User: The target is the HTH-type transcriptional regulator SarZ: MSSKNKFSALFLENQICFPLYAASRLTIKIYEPFLDKLGITYTQYLVLLVLWQKNNLTVKEIGSILYLESNTLTPLLKRLEQKELLSRVRSEEDERKVFISLTRKGEAFKNIAVEIPQQIIESFSDDAFSMEEAMQFQKQLFMLIQILDKKLQLTANLK

The starting minibinder is: QRLLSFKENMRLYTRKMDEFIERYRELREAGLSASEAGKEVREVWRQVNQDFIMNSAAVNAAAQQ

Predicted complex (target, then binder):
């Protein structure tokens, strides 16, 4: 008979979400050598990815896409503005809104940045991870994100 | 474009993902390579993800008001 351990719920191997933590940390570390050469952090890179797809967004809109609070984003956006990659412009119609737009330098910066994801993506392309497995994995990750996001929204509303 | 609730967005995403994963499998069974089949579904996969990400962001933005 196997013994019952009342603390088995605290075992690291029983933490379903520990692999998410590890994968996130390792992903950032894989990017760091390339992003350091460009003088940006991983989170700054994500902001640029958003703006390269859709420009002229409010701080709140960027935060909603990236799951970041505005108070976390503002210092990061100021640093990107100091690098002349974007500008921050207050709305004439609603002074509480600050719009974020890429500068000409920020638009052109994607030409330098594009080579980095290509090298990283190619290293993942082979026998260890089929296309079908990647699609299923991403599907499950987005479903988990929605579940967690909904739970956090309900908890915040109870306060 | 109409804003979908969390549940509607998740259901639509799941359905669309299942549909094109099955399409990919059908192409592989018909003899296309992984690369050829991947090319056939890649843009749909990107668009499904973009629609899901943007709707999720809009719902989160509305909830914070």
């Amino acid at each position: 008979m196997s013994s019952k351990n009342k603390f088995s719920a605290l075992f690291l191997e029983n933490q379903i979400c520990f692999p998410l933590y590890a994968a996130s940390r390792l992903t950032i570390k894989i990017y760091e050598p390339f992003l350091d050469k460009l003088g940006i952090t991983y989170t700054q890179y994500l902001v640029l990815l958003v703006l390269w797809q859709k420009n002229n967004l409010t701080v709140k809109e960027i935060g909603s896409i990236l799951y970041l609070e505005s108070n976390t984003l503002t210092p990061l956006l100021k640093r990107l503005e100091q690098k002349e990659l974007l500008s921050r412009v207050r709305s004439e119609e609603d002074e509480r809104k600050v719009f974020i737009s890429l500068t000409r330098k920020g638009e052109a910066f994607k030409n330098i940045a594009v080579e980095i994801p290509q090298q990283i993506i190619e290293s993942f392309s082979d026998d260890a991870f089929s296309m079908e497995e990647a699609m299923q994995f991403q599907k499950q990750l987005f479903m988990l994100i929605q579940i967690l996001d909904k739970k956090l929204q309900l908890t915040a509303n109870l306060k | 474009q109409r804003l979908l609730s969390f549940k509607e967005n998740m259901r639509l995403y799941t359905r669309k993902m299942d549909e094109f994963i099955e399409r990919y499998r059908e192409l592989r069974e018909a003899g296309l390579s992984a690369s050829e089949a991947g090319k056939e579904v890649r843009e749909v996969w990107r668009q499904v993800n973009q629609d899901f990400i943007m709707n999720s962001a809009a719902v989160n933005a509305a909830a914070q008001q």

Expert: All structures and outcomes here are predicted rather than measured, and real binding may differ.

User: Does the variant with histidine in place of the binder's Tyr13 outperform the starting design?

Expert: No, predicted binding is on par, so Tyr13 stays. Tyrosine lies against the target's Lys139 and Phe142, while the smaller ring reaches only Phe142. New contacts elsewhere, including binder Asn49 against that same phenylalanine, may compensate.

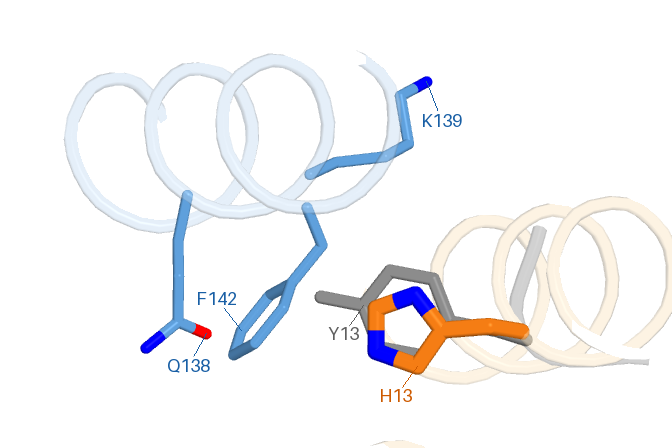
Histidine (orange) in place of Tyr13 (gray), with target Gln138, Lys139 and Phe142 (blue). Throughout, dashed lines are the polar contacts of just the one model drawn; the text follows the consensus of the predictions, so the two can differ.

User: Do serine in place of Phe6 and arginine in place of Asn60 help or hurt?

Expert: They help predicted binding, making this the best design so far. Serine gives up phenylalanine's broad packing but makes a backbone hydrogen bond with target Gln146. Asparagine hydrogen-bonds to target Asp149 and Gln153; the longer, positive arginine forms a salt bridge with Asp149 and reaches target Tyr67 and the Ser64 backbone. Neither mutation can be credited alone.

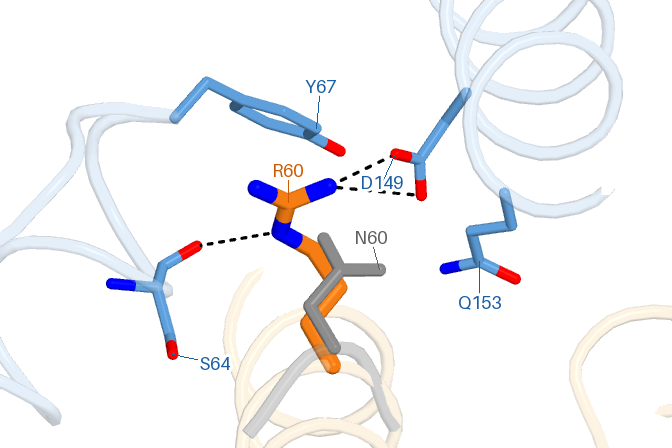
Arginine in place of Asn60, with target Ser64, Tyr67, Asp149 and Gln153.

User: Would glutamine in place of Ala61 be worth keeping?

Expert: Not especially; predicted binding barely changes. A backbone hydrogen bond with target Lys60 gives way to packing against it, apparently an even trade.

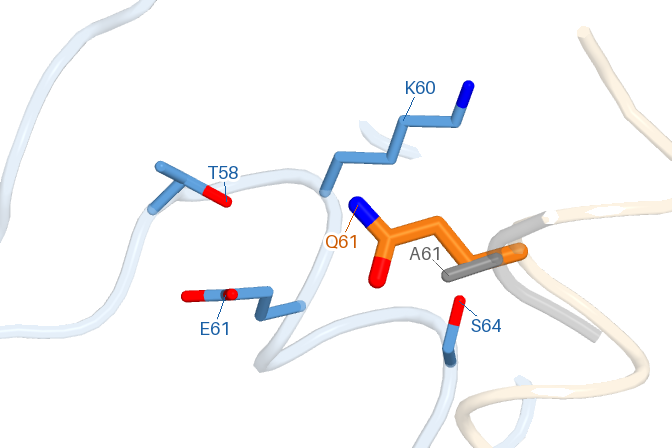
Glutamine in place of Ala61, with target Lys60, Glu61 and Ser64.

User: Which way does binding move with leucine in place of Ala61?

Expert: Upward in the prediction, so leucine is kept. Like glutamine, it trades the hydrogen bond for packing against target Lys60, but its nonpolar side chain may better suit lysine's hydrocarbon stem.

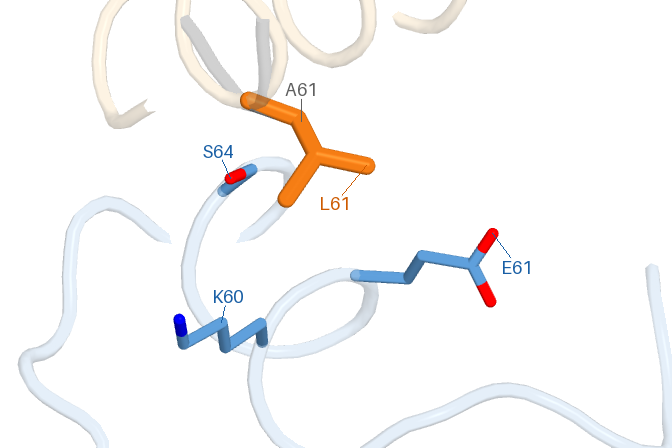
Leucine in place of Ala61, with target Lys60, Glu61 and Ser64.

User: Tell me whether histidine in place of Arg25 affects binding.

Expert: It seems to: predicted binding weakens, and Arg25 stays. Histidine touches and hydrogen-bonds to target Glu132, but arginine's salt bridge is gone, suggesting that the charge matters.

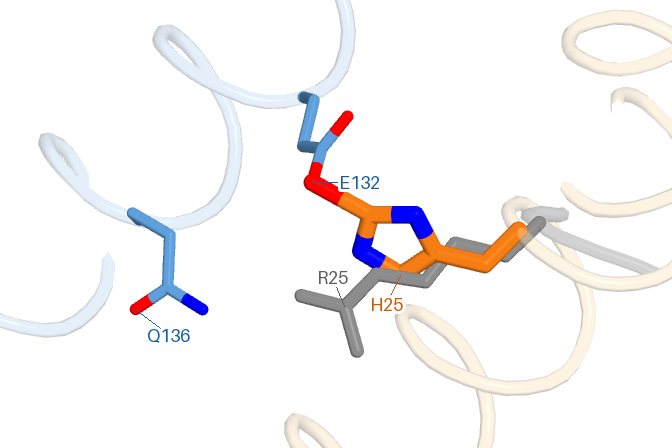
Histidine in place of Arg25, with target Glu132 and Gln136.

User: Does the variant with threonine in place of Ile21 and tryptophan in place of Phe52 beat the best design so far?

Expert: No, it is predicted to underperform and is dropped. Isoleucine covers target Glu132, Met135 and Gln136, whereas threonine reaches only Glu132. Either ring at position 52 meets target Phe142. The lost packing is a plausible cause, though tryptophan's bulk could contribute.

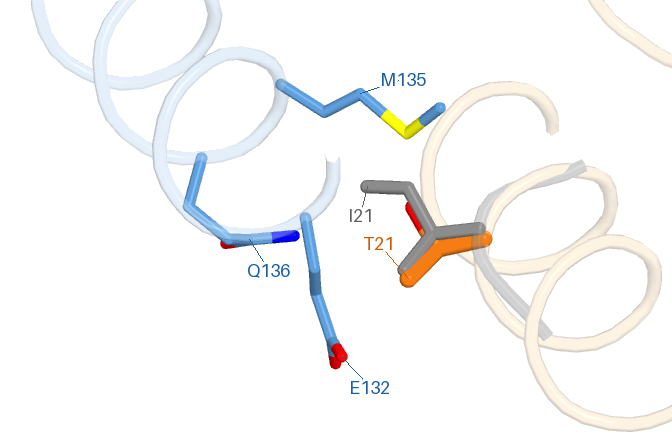
Threonine in place of Ile21, with target Glu132, Met135 and Gln136.

User: Do glutamine in place of Met10 and tyrosine in place of Phe52 help or hurt?

Expert: Neither, by prediction, so both are left out. Glutamine retains methionine's contact with target Gln146 but loses target Met143, while tyrosine rests against target Phe142 as phenylalanine does.

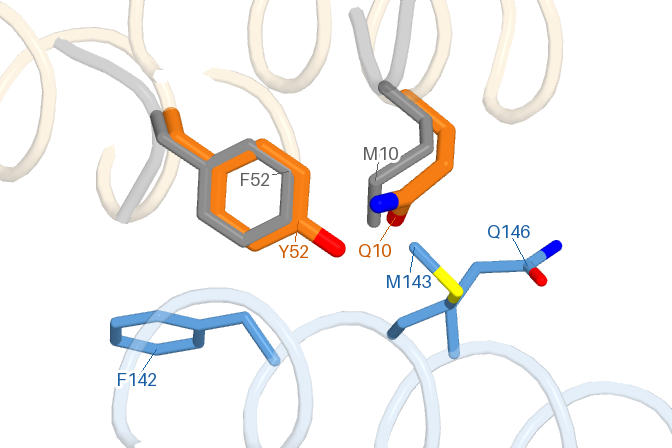
Glutamine in place of Met10 and tyrosine in place of Phe52, with target Phe142, Met143 and Gln146.

User: Is aspartate in place of Lys7 worth adopting?

Expert: Yes, modelled binding improves, and it carries forward. Lysine only grazes target Gln146, whereas aspartate forms a salt bridge with target Lys150. Reversing the charge probably supplies a partner suited to that positive side chain.

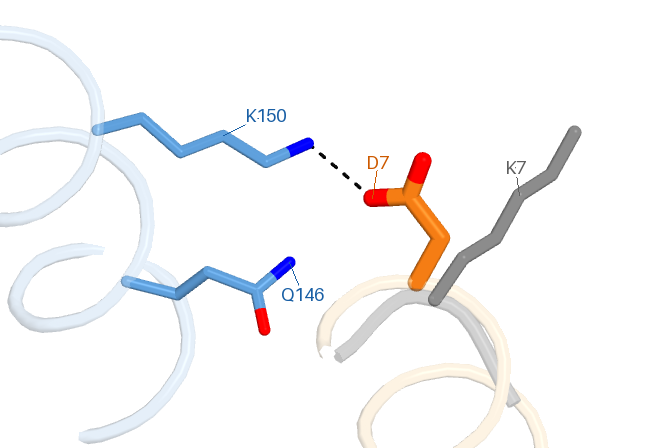
Aspartate in place of Lys7, with target Gln146 and Lys150.

User: Which direction does binding take with tyrosine in place of Phe52 and histidine in place of Arg60?

Expert: No shift is predicted, so neither is adopted. Tyrosine preserves the contact with target Phe142. Histidine loses target Ser64 but still meets target Tyr67 and Asp149, with a hydrogen bond replacing the salt bridge. New hydrogen bonds from binder Ser6, Asp7 and Ser56 may make up the difference.

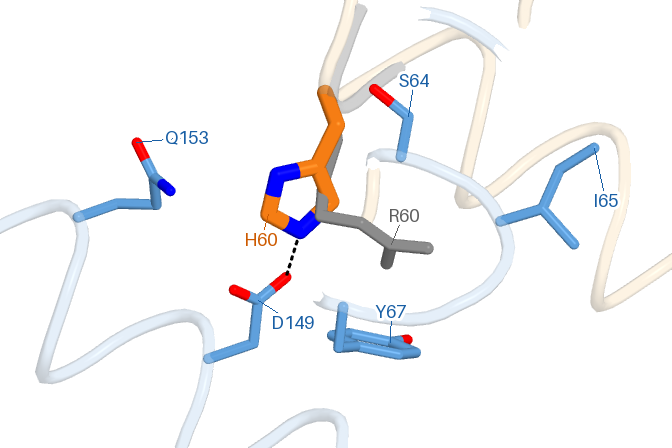
Histidine in place of Arg60, with target Ser64, Tyr67 and Asp149.

User: Do phenylalanine in place of Tyr24 and glycine in place of Met54 affect binding?

Expert: They seem to: computed binding weakens, and both are discarded. Phenylalanine keeps tyrosine's contacts with target Met131, Glu132 and Met135. Glycine loses methionine's packing against target Ile65 and may loosen the helix, making it the likelier cause, though this pair cannot settle that.

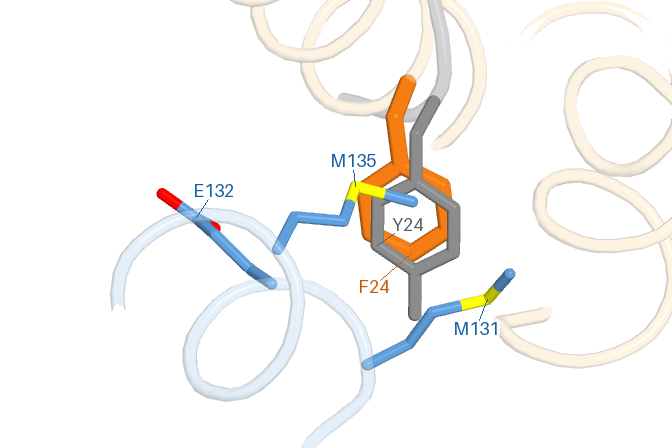
Phenylalanine in place of Tyr24, with target Met131, Glu132 and Met135.

User: Does aspartate in place of Met54 improve on the best design so far?

Expert: No, predicted binding is worse, so Met54 stays. Short, charged aspartate also loses target Ile65, supporting the inference that this position needs a nonpolar side chain long enough to reach it.

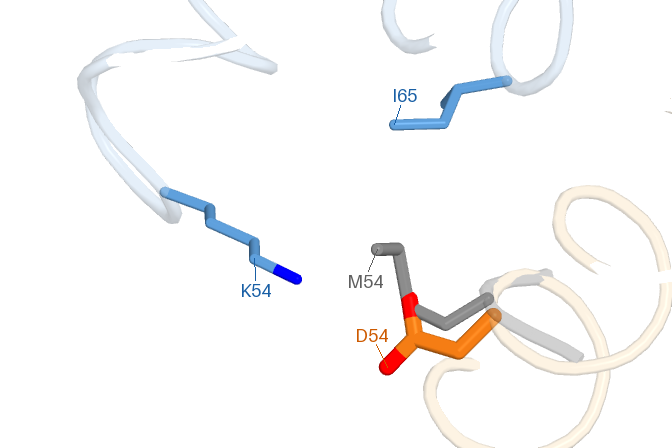
Aspartate in place of Met54, with target Lys54 and Ile65.

User: Do valine in place of Thr14 and tyrosine in place of Gln50 help or hurt?

Expert: They help in the prediction, and both are kept. Neither old residue touches the target consistently; now valine meets target Met143 and tyrosine lies against target Gln53. Either or both may help by widening the interface, although binder Arg60 loses its packing against target Ser64.

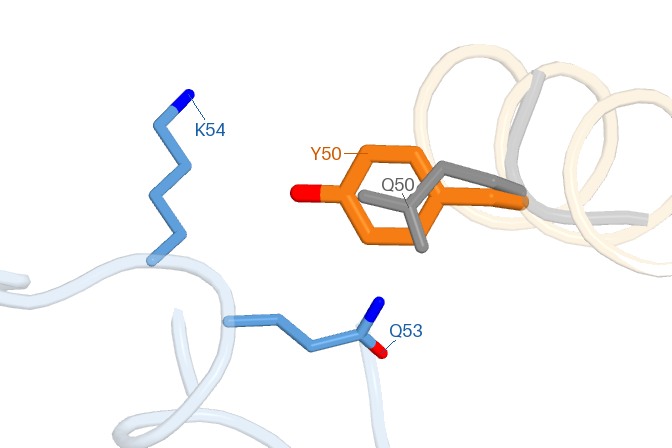
Tyrosine in place of Gln50, with target Gln53 and Lys54.

User: Would valine in place of Ala57 be worth keeping?

Expert: No, binding is expected to decline. Both residues sit against target Ser64 and Ile65, and nearby binder residues even gain contacts, so the contacts do not explain it. Branched valine may fit this helical site less comfortably.

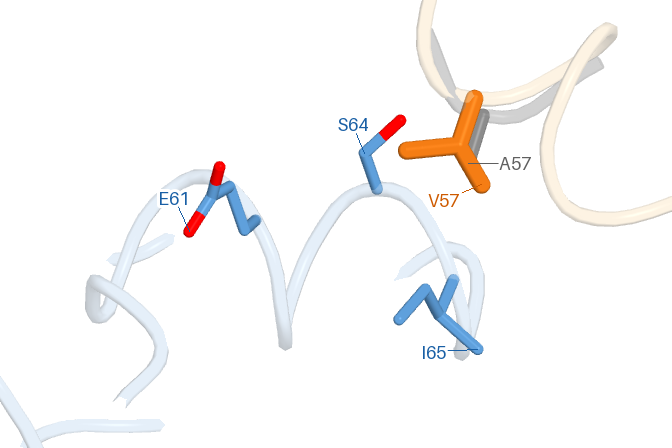
Valine in place of Ala57, with target Glu61, Ser64 and Ile65.

User: Which way does binding go with alanine in place of Met17 and methionine in place of Phe20?

Expert: Upward, as modelled, and both carry forward. Alanine still touches target Lys139, while methionine only brushes target Met135, where phenylalanine makes firmer contact. Elsewhere, binder Arg25 and Trp45 lose some packing, but binder Asn49 gains target Phe142, and binder Phe52 and Ser56 gain target Gln146. Less bulk may let the helices settle differently, though the two mutations' roles are unresolved.

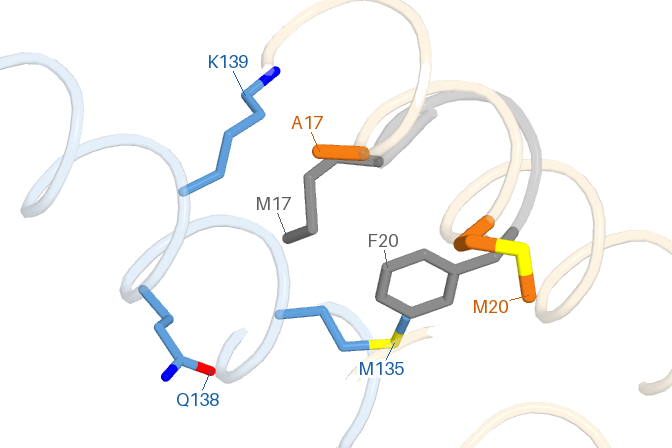
Alanine in place of Met17 and methionine in place of Phe20, with target Met135, Gln138 and Lys139.

User: Tell me whether methionine in place of Asn9 affects binding.

Expert: It doesn't appear to in the prediction, so Asn9 stays. Either side chain merely skims target Gln146, probably too lightly for its chemistry to matter.

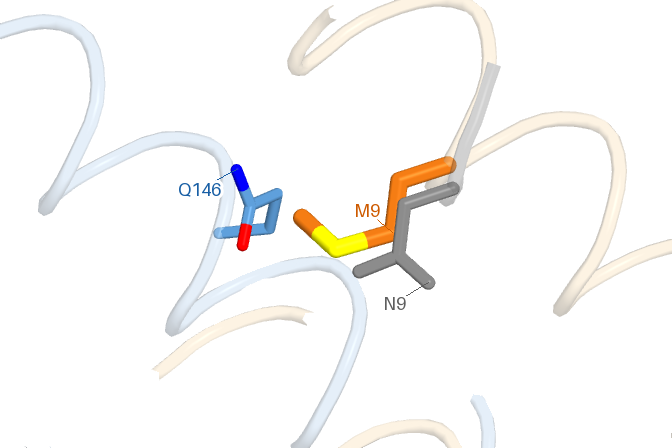
Methionine in place of Asn9, with target Gln146.

User: Does arginine in place of Ile21 outperform the best design so far?

Expert: No, predicted binding falls, and Ile21 remains. Arginine hydrogen-bonds to target Gln136, but abandons target Met135 and brings positive charge near target Lys139. The contacts just gained by binder Asn49, Phe52 and Ser56 also vanish. As with threonine, losing nonpolar contact with Met135 may be costly.

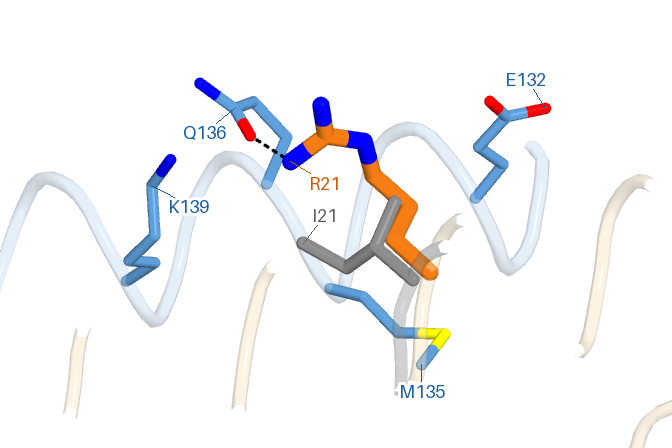
Arginine in place of Ile21, with target Glu132, Met135, Gln136 and Lys139.

User: Do isoleucine in place of Trp45 and threonine in place of Gln64 help or hurt?

Expert: They hurt predicted binding and are dropped. Isoleucine still meets target Met135 but cannot supply tryptophan's hydrogen bond to target Gln138. Threonine loses only glancing contacts with target Lys60 and Ser64, so losing tryptophan is the likelier, though unproven, cause.

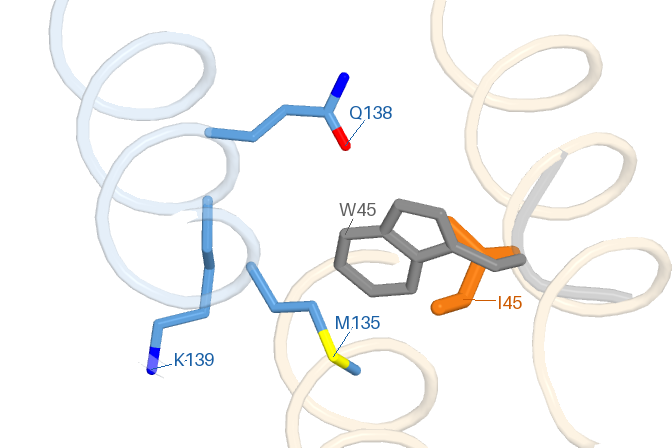
Isoleucine in place of Trp45, with target Met135, Gln138 and Lys139.

User: Is tyrosine in place of Gln64 worth adopting?

Expert: Not especially; computed binding hardly moves. Faint contacts with target Lys60 and Ser64 become a faint one with target Gln153. Binder Ser56 loses its hydrogen bond to target Gln146 without evident cost.

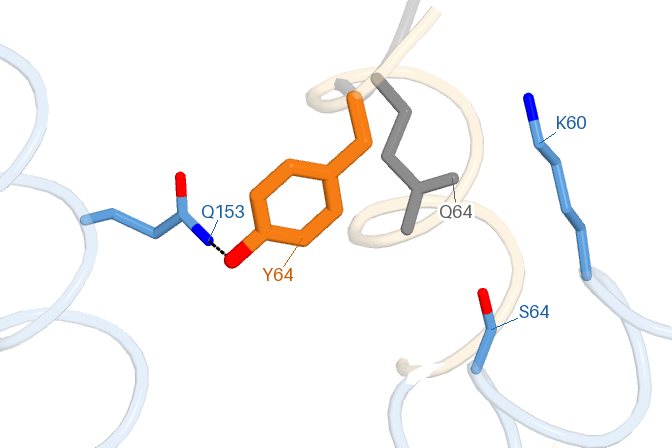
Tyrosine in place of Gln64, with target Lys60, Ser64 and Gln153.

User: Which way does binding shift with arginine in place of Tyr50?

Expert: Neither way, by prediction, so Tyr50 stays. Both lie against target Gln53. Arginine adds a hydrogen bond there, perhaps offset by the one lost between binder Ser56 and target Gln146.

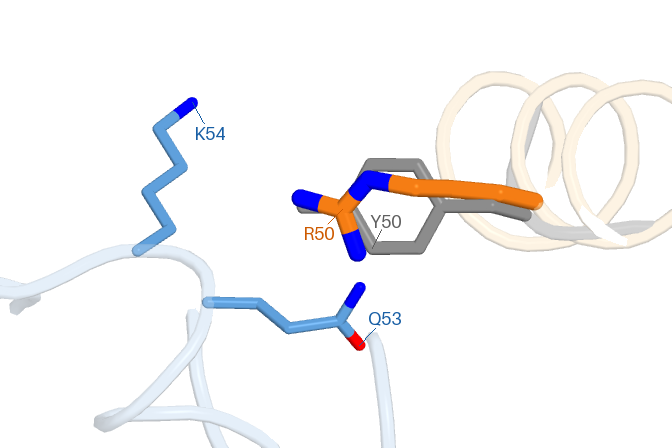
Arginine in place of Tyr50, with target Gln53 and Lys54.

User: Which design is best overall?

Expert: The one carrying Ser6, Asp7, Val14, Ala17, Met20, Tyr50, Arg60 and Leu61. It is predicted to bind far better than the start, with a confidently modelled interface.

Its sequence is: QRLLSSDENMRLYVRKADEMIERYRELREAGLSASEAGKEVREVWRQVNYDFIMNSAAVRLAAQQ

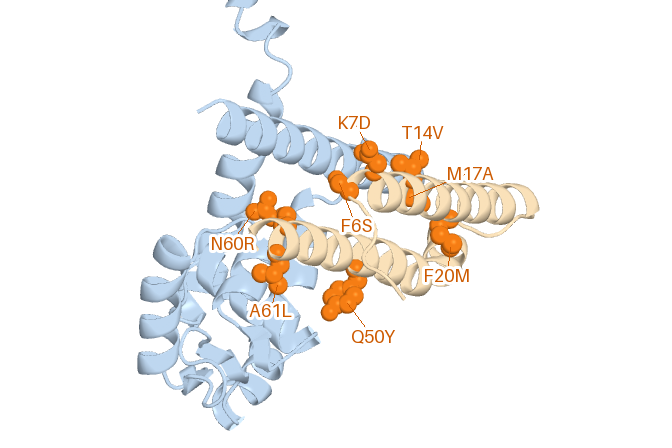
The final complex, with the target pale blue, the binder pale orange and side chains that differ from the start as orange spheres.

User: What does this target want from a binder?

Expert: The predictions favor nonpolar and aromatic side chains along the target helix bearing Met135, Phe142 and Met143. Binder Ile21, Tyr24 and Trp45 cover the first of these, Tyr13, Phe52 and Ile53 the second, and Met10 and Val14 the third. Binder Trp45 and Asn49 also hydrogen-bond to target Gln138.

Complementary charges line this surface, with binder Asp7, Asp18, Arg25 and Arg60 pairing with target Lys150, Lys139, Glu132 and Asp149, respectively. At a neighboring patch, the favored design sets long Met54 and small Ala57 against target Ile65, Leu61 against target Lys60, and a large residue at position 50 against target Gln53. Less bulk at binder positions 17 and 20 is favored as a pair, while positions 9 and 64 appear tolerant.

In the binder, the predictions argue against polar or charged replacements for Ile21, glycine or aspartate at 54, valine at 57, losing the charge at 25 and, less certainly, giving up Trp45.